A binder for this site on an ATP-dependent zinc protease from Pseudomonadota faces a mixed chemical problem: it must cover nonpolar side chains while accommodating the charges and backbone groups of the surrounding strands and loops.

Target sequence: MKNLQRQKPKPRERQIIGWREMVGLPELGISALRAKIDTGARTSALHAVDLRVFEKDGMHWIEFHVPQPGKPRSERCSARLVDERQIKNTSGVPEDRYVIETLLVFGKRHWHMEVSLADREKMEFDLILGRTAVRRRKLLVDPGKSFLVGPPGGASPDQSDKPDQSDKKADTAIKRPRPRKTSRANHLQTGS

Starting minibinder, 63 residues: MTQEEFLNFLSEEFLEMAKAIESGNTEIYTKEDAIDVYEAMVKYAGEDKISSEVKEYYKKLLQ

Here is the predicted structure of the unmutated complex.
């Protein structure tokens, strides 16, 4: 006999999270890291130093060090380099930044996100999670709460996180800006 | 990271902030920042799991 796992109804409820949370970036060798949830930022940012771009298997990669307590500077990680963008620093000055894709572990959930690499030595948070990392994940930020979701990979039962089908499509569409909906579409119907 | 490790992390984060505030180093931390962490400890583990040192600093922050 086998326990037929019934299709457990996916909870519809939004998960309330704090304005800061503990997360994991396991592909970078980081089991736990404080993150600020920054809805004012589109792209996430991770503190990293000693950046070096290289090629592997016909693709661009970037090697870097993420400063953390107990991690020597000689400990480096690498990730796929997916873009290079101008992003404004905290003073509003544009800087070229490399963007990687890496796995985010968020409580019992995980998904890949884009994150830019920047020198955030003077910042309180080595990681900020921007809108593209957290949108369409059924999350609501409570600005008066902190660390609500527990440790990354948590003690609670594992929940593999799949984005909603619309979330997947929307995330892809966001990465490729589309022209605005044409105003000619207003002439298709009676709506005017 | 285990429940115990996470609670220890929260305790250390709180104490760092609270001690900095007590010594007048408020450039980085506000009282609200520290209080948020204390409240997370209460929600996550309950007050009975919170050390007396953390509770003493919390009382000082509320004064």
């Amino acid at each position: 006999m086998k326990n037929l796992q019934r299709q457990k109804p996916k909870p519809r409820e939004r998960q309330i999270i704090g304005w800061r949370e503990m997360v994991g970036l396991p592909e970078l060798g980081i089991s736990a890291l404080r993150a600020k949830i920054d809805t004012g930022a589109r792209t996430s940012a991770l503190h990293a130093v000693d950046l070096r771009v290289f090629e592997k298997d016909g693709m661009h990669w970037i090697e870097f060090h993420v400063p953390q307590p107990g991690k020597p500077r000689s400990e480096r990680c690498s990730a796929r380099l997916v873009d290079e963008r101008q992003i404004k620093n905290t003073s509003g000055v544009p800087e070229d930044r490399y963007v990687i894709e890496t796995l985010l572990v968020f409580g019992k959930r995980h998904w890949h996100m884009e994150v830019s690499l920047a020198d955030r030595e003077k910042m309180e948070f080595d990681l900020i999670l921007g809108r593209t990392a957290v949108r369409r994940r059924k999350l609501l930020v409570d600005p008066g709460k902190s660390f609500l979701v527990g440790p990354p990979g948590g003690a609670s039962p594992d929940q593999s996180d799949k984005p909603d089908q619309s979330d997947k499509k929307a995330d892809t569409a966001i990465k490729r800006p589309r022209p605005r909906k044409t105003s000619r579409a207003n002439h298709l119907q009676t709506g005017s | 990271m285990t429940q115990e490790e996470f609670l220890n992390f929260l305790s250390e984060e709180f104490l760092e902030m609270a001690k900095a505030i007590e010594s007048g180093n408020t450039e980085i931390y506000t009282k609200e920042d520290a209080i948020d962490v204390y409240e997370a400890m209460v929600k996550y583990a309950g007050e009975d799991k919170i050390s007396s040192e953390v509770k003493e600093y919390y009382k000082k922050l509320l004064q």

Every structure and outcome here comes from a model's prediction, not from an experiment. All swaps are in the binder, and each mutant is compared with the baseline, the best design so far.

## Met1Asp

Met1, in the binder's opening loop, rests against target Ala32, Pro151 and Pro152. What does Met1Asp do?

It is expected to hurt badly, and the baseline stays. No reliable pose emerges, perhaps because a short, charged side chain suits this nonpolar patch poorly.

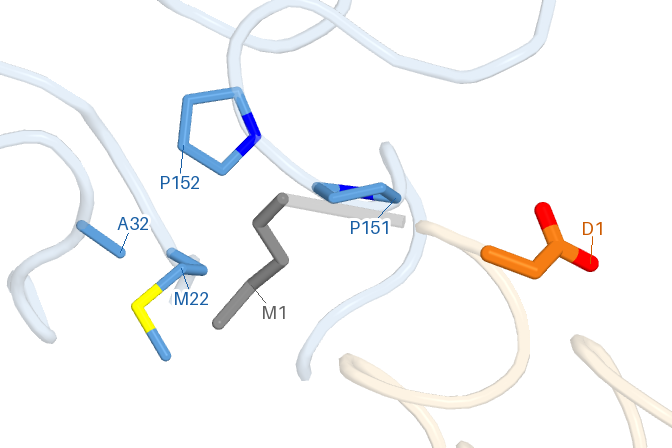
Met1Asp overlaid on the baseline pose, with the old side chain gray, the new one orange, and target Met22, Ala32, Pro151 and Pro152 blue. Only one of the repeated predictions is pictured each time, with dashes for its possible hydrogen bonds; some don't hold up in repeat predictions, and the text doesn't count them.

## Gln3Met

Gln3, in the first helix, has no consistent target contact. Does Gln3Met matter?

The mutant is far superior by the score and becomes the baseline. Met3 lies against target Pro151, plausibly extending the nonpolar interface. Binder Phe6 also gains target Phe147, while binder Lys43 and Tyr44 trade packing contacts for hydrogen bonds to the backbone of target Leu148.

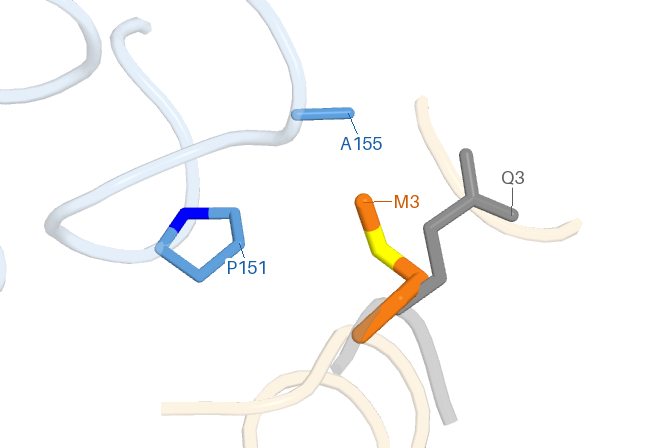
Gln3Met beside target Pro151 and Ala155.

## Phe9Val

Phe9, in the first helix, contacts target Met22, Arg34 and Phe147. How does Phe9Val fare?

By the score it is far inferior, so it is dropped. The binder cannot be placed with confidence; valine is probably too short to span those residues.

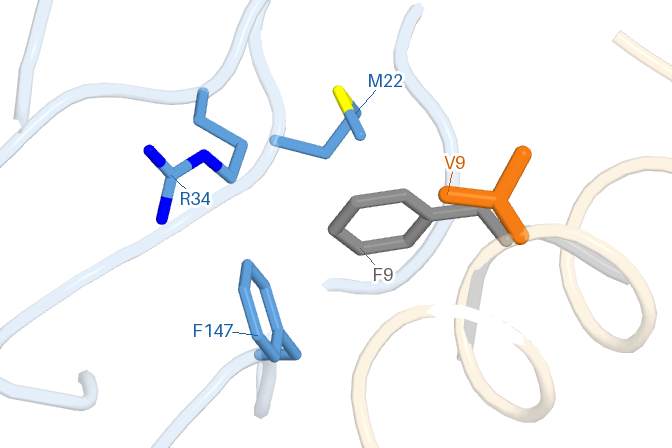
Phe9Val overlaid on the baseline pose, with target Met22, Arg34 and Phe147.

## Phe9Leu

What if Phe9Leu replaces the same ring, against target Met22, Arg34 and Phe147?

This swap is also expected to hurt greatly and is discarded. Leu9 keeps only Met22, while binder Met1 loses target Met22 and binder Phe6 loses target Phe147. Being nonpolar is apparently not enough without the ring's reach.

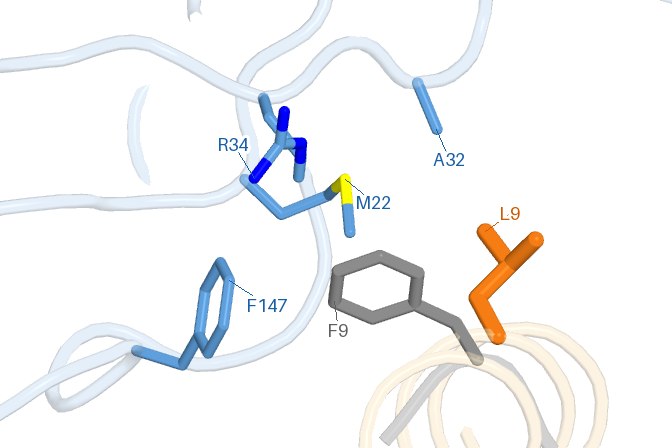
Phe9Leu with target Met22, Ala32, Arg34 and Phe147.

## Phe6Tyr

Phe6, in the first helix, nestles among target Met22, Phe147, Gly150 and Pro151. What follows when Phe6Tyr adds a hydroxyl?

The result is far inferior by the score, and phenylalanine stays. Tyr6 retains only Gly150 and Pro151, and hydrogen bonds from binder Asp33 to target Arg20 and binder Asp36 to target Ser146 disappear. The hydroxyl may fit poorly here and shift the binder.

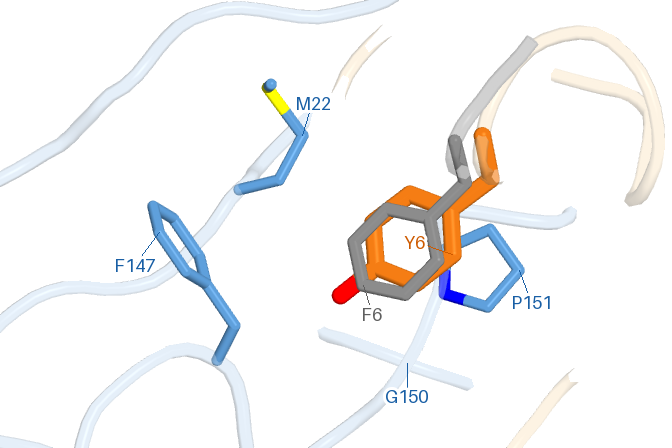
Phe6Tyr with target Met22, Phe147, Gly150 and Pro151.

## Glu13Lys and Val37Met

First-helix Glu13 forms salt bridges with target Arg20 and Arg34, and second-helix Val37 touches target Phe147. What do Glu13Lys and Val37Met do together?

They are expected to hurt severely, and neither is kept. There is no dependable pose. Lysine may repel the arginines, or methionine may crowd Phe147, but these effects cannot be separated.

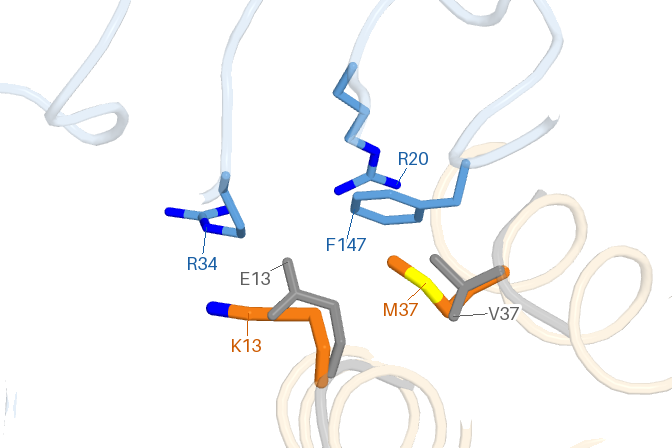
Glu13Lys and Val37Met overlaid on the baseline pose, with target Arg20, Arg34 and Phe147.

## Glu39Trp

Glu39, in the second helix, pairs with the charge of target Lys145. How does Glu39Trp compare?

It is inferior by the score and is set aside. Trp39 finds no stable partner, and binder Glu13 loses its bridge to target Arg20. The swap seems to surrender a charge pair without gaining any packing.

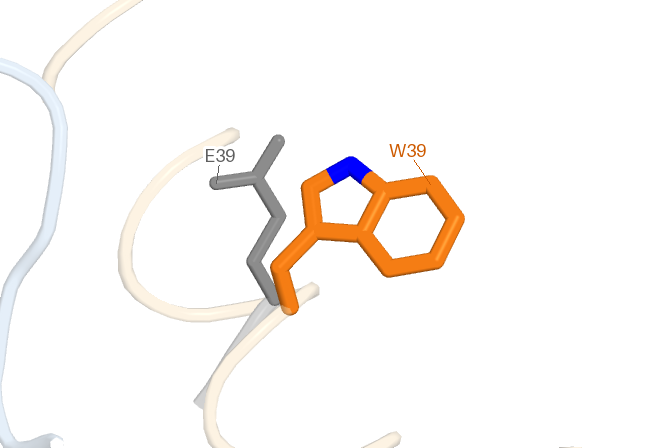
Glu39Trp with the old binder overlaid on the new pose, and no target residue near enough to draw.

## Met1Tyr

In the current baseline, Met1 touches target Met22, Ala32, Pro151 and Pro152. What is the effect of Met1Tyr?

The swap is expected to hurt considerably, so methionine remains. Tyr1 adds target Ser31 and loses Met22, keeping the rest. A flexible, nonpolar chain probably follows this surface better than either tyrosine or aspartate.

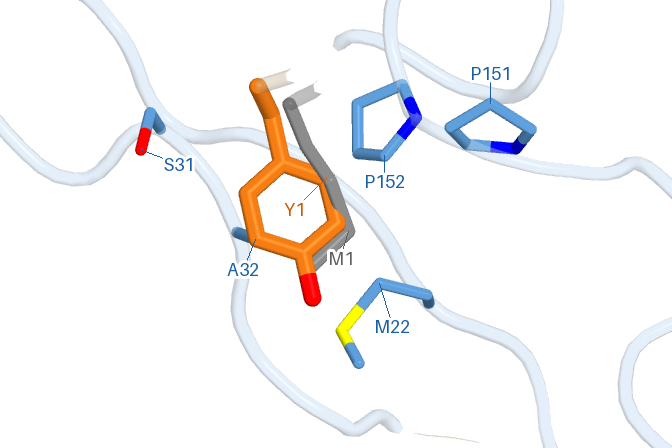
Met1Tyr with target Met22, Ser31, Ala32, Pro151 and Pro152.

## Asp36Trp

Asp36, in the second helix, leans on target Lys145 and hydrogen-bonds to target Ser146. Where does Asp36Trp lead?

It gives a design far inferior by the score, leaving the baseline unchanged. The pose is unresolved. Tryptophan may be too bulky to preserve the polar contact with this loop.

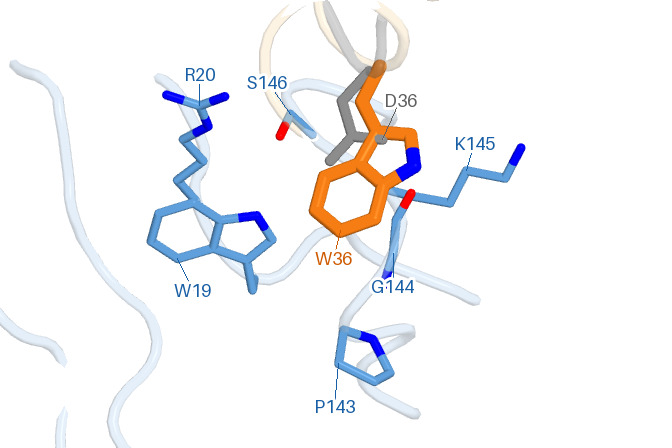
Asp36Trp overlaid on the baseline pose, with target Trp19, Arg20 and Pro143 through Ser146.

## Phe9Tyr and Ala40Val

Phe9 meets target Met22, Arg34 and Phe147, while second-helix Ala40 just grazes target Ser146 and Phe147. What comes of Phe9Tyr with Ala40Val?

The pair is expected to hurt and is not carried forward. Tyr9 loses Arg34, and Val40 adds only a faint contact with target Leu148. Binder Asp36 trades its Ser146 hydrogen bond for a salt bridge to target Lys145, while binder Glu13 and Asp33 lose their bonds to target Arg34 and Arg20, respectively. Either larger side chain could be disturbing the polar network.

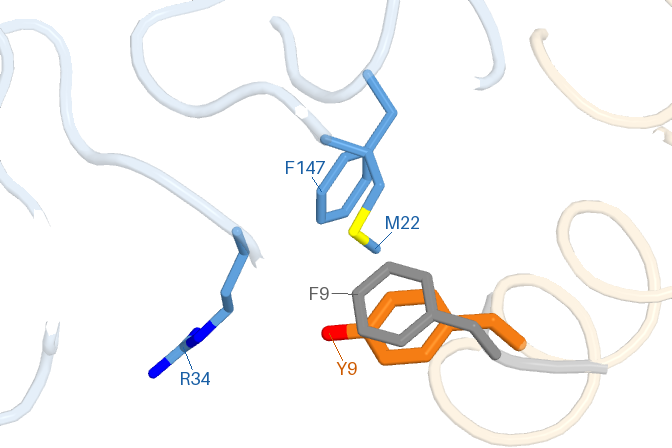
Phe9Tyr with target Met22, Arg34 and Phe147.

## Phe6Leu and Asp36Asn

Phe6 contacts target Met22, Phe147, Gly150 and Pro151; Asp36 contacts target Lys145 and Ser146. How do Phe6Leu and Asp36Asn perform together?

Far inferior by the score, this mutant is dropped. Its placement is too uncertain to give contacts. Losing the ring is a plausible cause, though removing the charge may also matter.

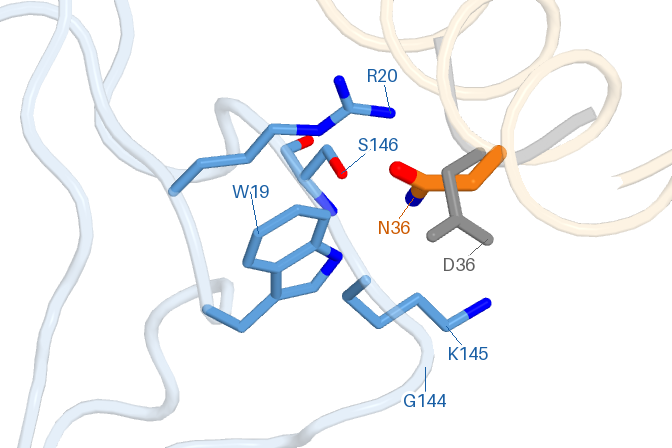
Asp36Asn overlaid on the baseline pose, with target Trp19, Arg20, Gly144, Lys145 and Ser146.

## Phe6Thr

What happens when Phe6Thr alone replaces the ring among target Met22, Phe147, Gly150 and Pro151?

It is expected to hurt greatly, and the baseline stands. No trustworthy pose results. Small, polar threonine likely leaves the patch uncovered, and the tyrosine and leucine mutants are also consistent with a preference for phenylalanine.

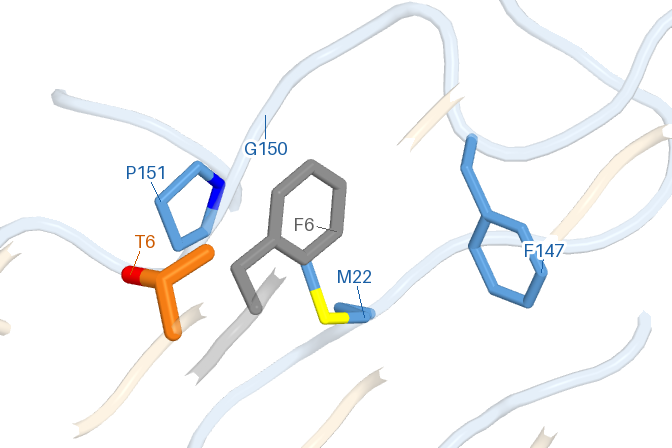
Phe6Thr with target Met22, Phe147, Gly150 and Pro151.

## Lys43Tyr

Lys43, in the second helix, hydrogen-bonds to the backbone of target Leu148. What does Lys43Tyr change?

By the score the mutant is inferior, so lysine stays. Tyr43 makes no lasting target contact, perhaps because a rigid ring cannot bend toward the loop as lysine can.

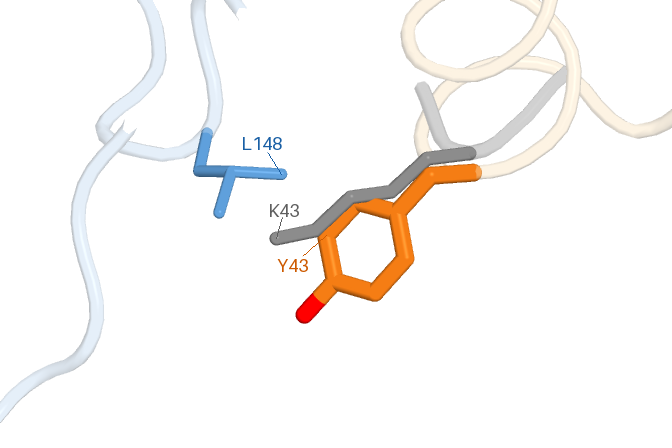
Lys43Tyr beside target Leu148.

## Ile28Lys and Asp36Gln

Ile28, in a binder loop, only brushes target Glu124, while Asp36 engages target Lys145 and Ser146. How does Ile28Lys with Asp36Gln turn out?

The combination is expected to help, and both swaps enter the baseline. Gln36 keeps aspartate's contacts, hydrogen-bonds to target Trp19, and both touches target Gly144 and bonds to its backbone. Lys28 still only skims Glu124. Glutamine's longer reach and ability to donate hydrogen bonds offer one explanation, and lysine's attraction to glutamate another; neither swap is tested alone.

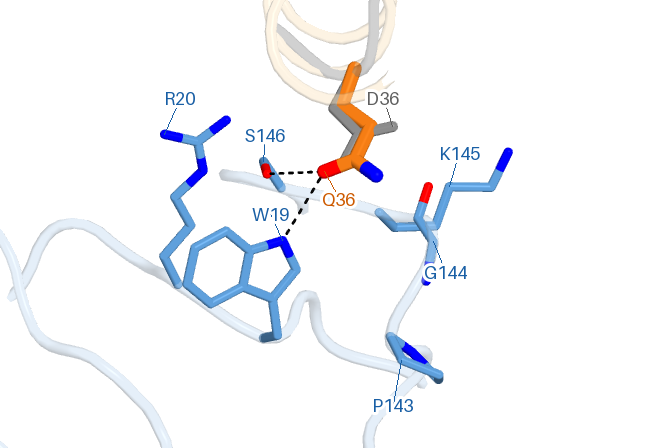
Asp36Gln with target Trp19, Arg20 and Pro143 through Ser146.

## Tyr44His

Tyr44, in the second helix, lies against target Leu148 and Gly150 and hydrogen-bonds to their backbones. What does Tyr44His bring?

This mutant is superior by the score and takes over as the baseline. His44 bonds instead to the backbone of target Phe147. Binder Lys43 switches from hydrogen bonding to packing against Leu148, and binder Glu13 loses its bridge to target Arg20. The smaller ring may sit more comfortably, but the contacts do not clearly explain the gain.

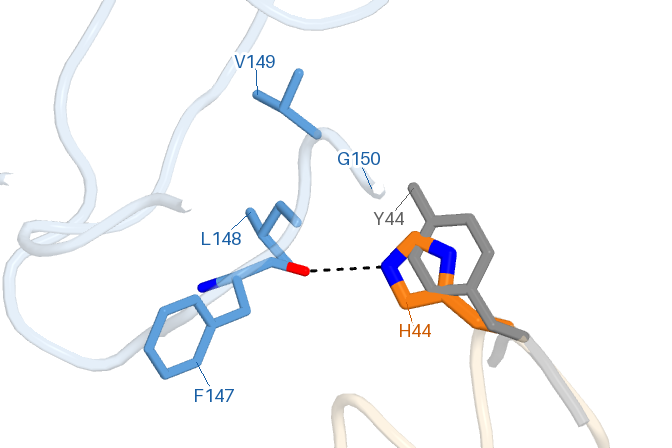
Tyr44His with target Phe147, Leu148, Val149 and Gly150.

## Leu10Trp and Gln36Tyr

First-helix Leu10 touches target Phe147, and Gln36 engages target Trp19, Gly144, Lys145 and Ser146. What results from Leu10Trp plus Gln36Tyr?

Together they are expected to hurt badly, and neither is adopted. The binder has no convincing pose. Either ring could crowd the interface, and trouble with bulk at position 36 would agree with Asp36Trp.

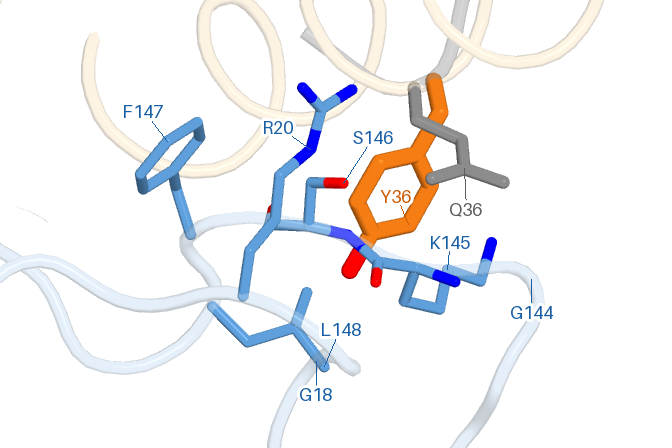
Gln36Tyr overlaid on the baseline pose, with target Gly18, Arg20 and Gly144 through Leu148.

## What the predictions favor

The best design carries Gln3Met, Ile28Lys, Asp36Gln and Tyr44His: MTMEEFLNFLSEEFLEMAKAIESGNTEKYTKEDAIQVYEAMVKHAGEDKISSEVKEYYKKLLQ

It is far superior to the start by the score, with a confidently predicted interface. In this model, binder Lys28 forms a salt bridge with target Glu124, and binder Met1 shares a backbone hydrogen bond with target Pro152.

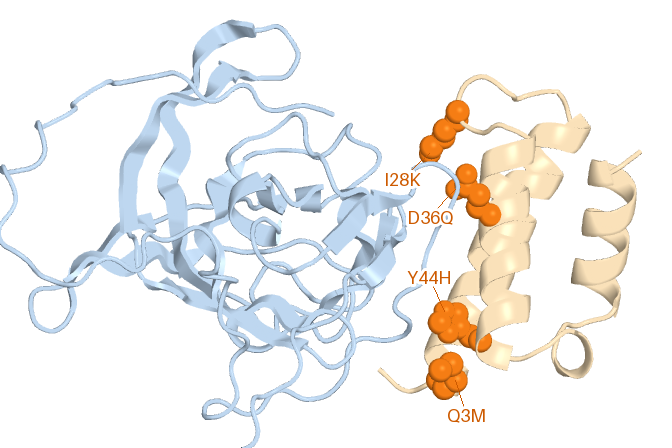
The final complex, with the target pale blue, the binder pale orange, and side chains that differ from the start as orange spheres.

The predictions favor a closely fitted nonpolar face over target Met22, Phe147 and Gly150 through Pro152. The binder supplies it with flexible methionines at positions 1 and 3 and phenylalanines at 6 and 9, while its Leu10, Val37 and Ala40 gather around target Phe147.

Around that core, they favor matched polar groups: an acid at binder position 13 facing target Arg34, lysine at 43 beside target Leu148, and histidine at 44 reaching the target backbone. Glutamine at 36, bonding to target Trp19, Gly144 and Ser146, is favored in combination with lysine at 28.

They disfavor shrinking either phenylalanine, adding a hydroxyl at position 6, placing aspartate at 1, and putting large aromatics at 1, 36, 39 or 43. Tyrosine at 9, tryptophan at 10 and a positive charge at 13 also look risky, though each appears only alongside another swap.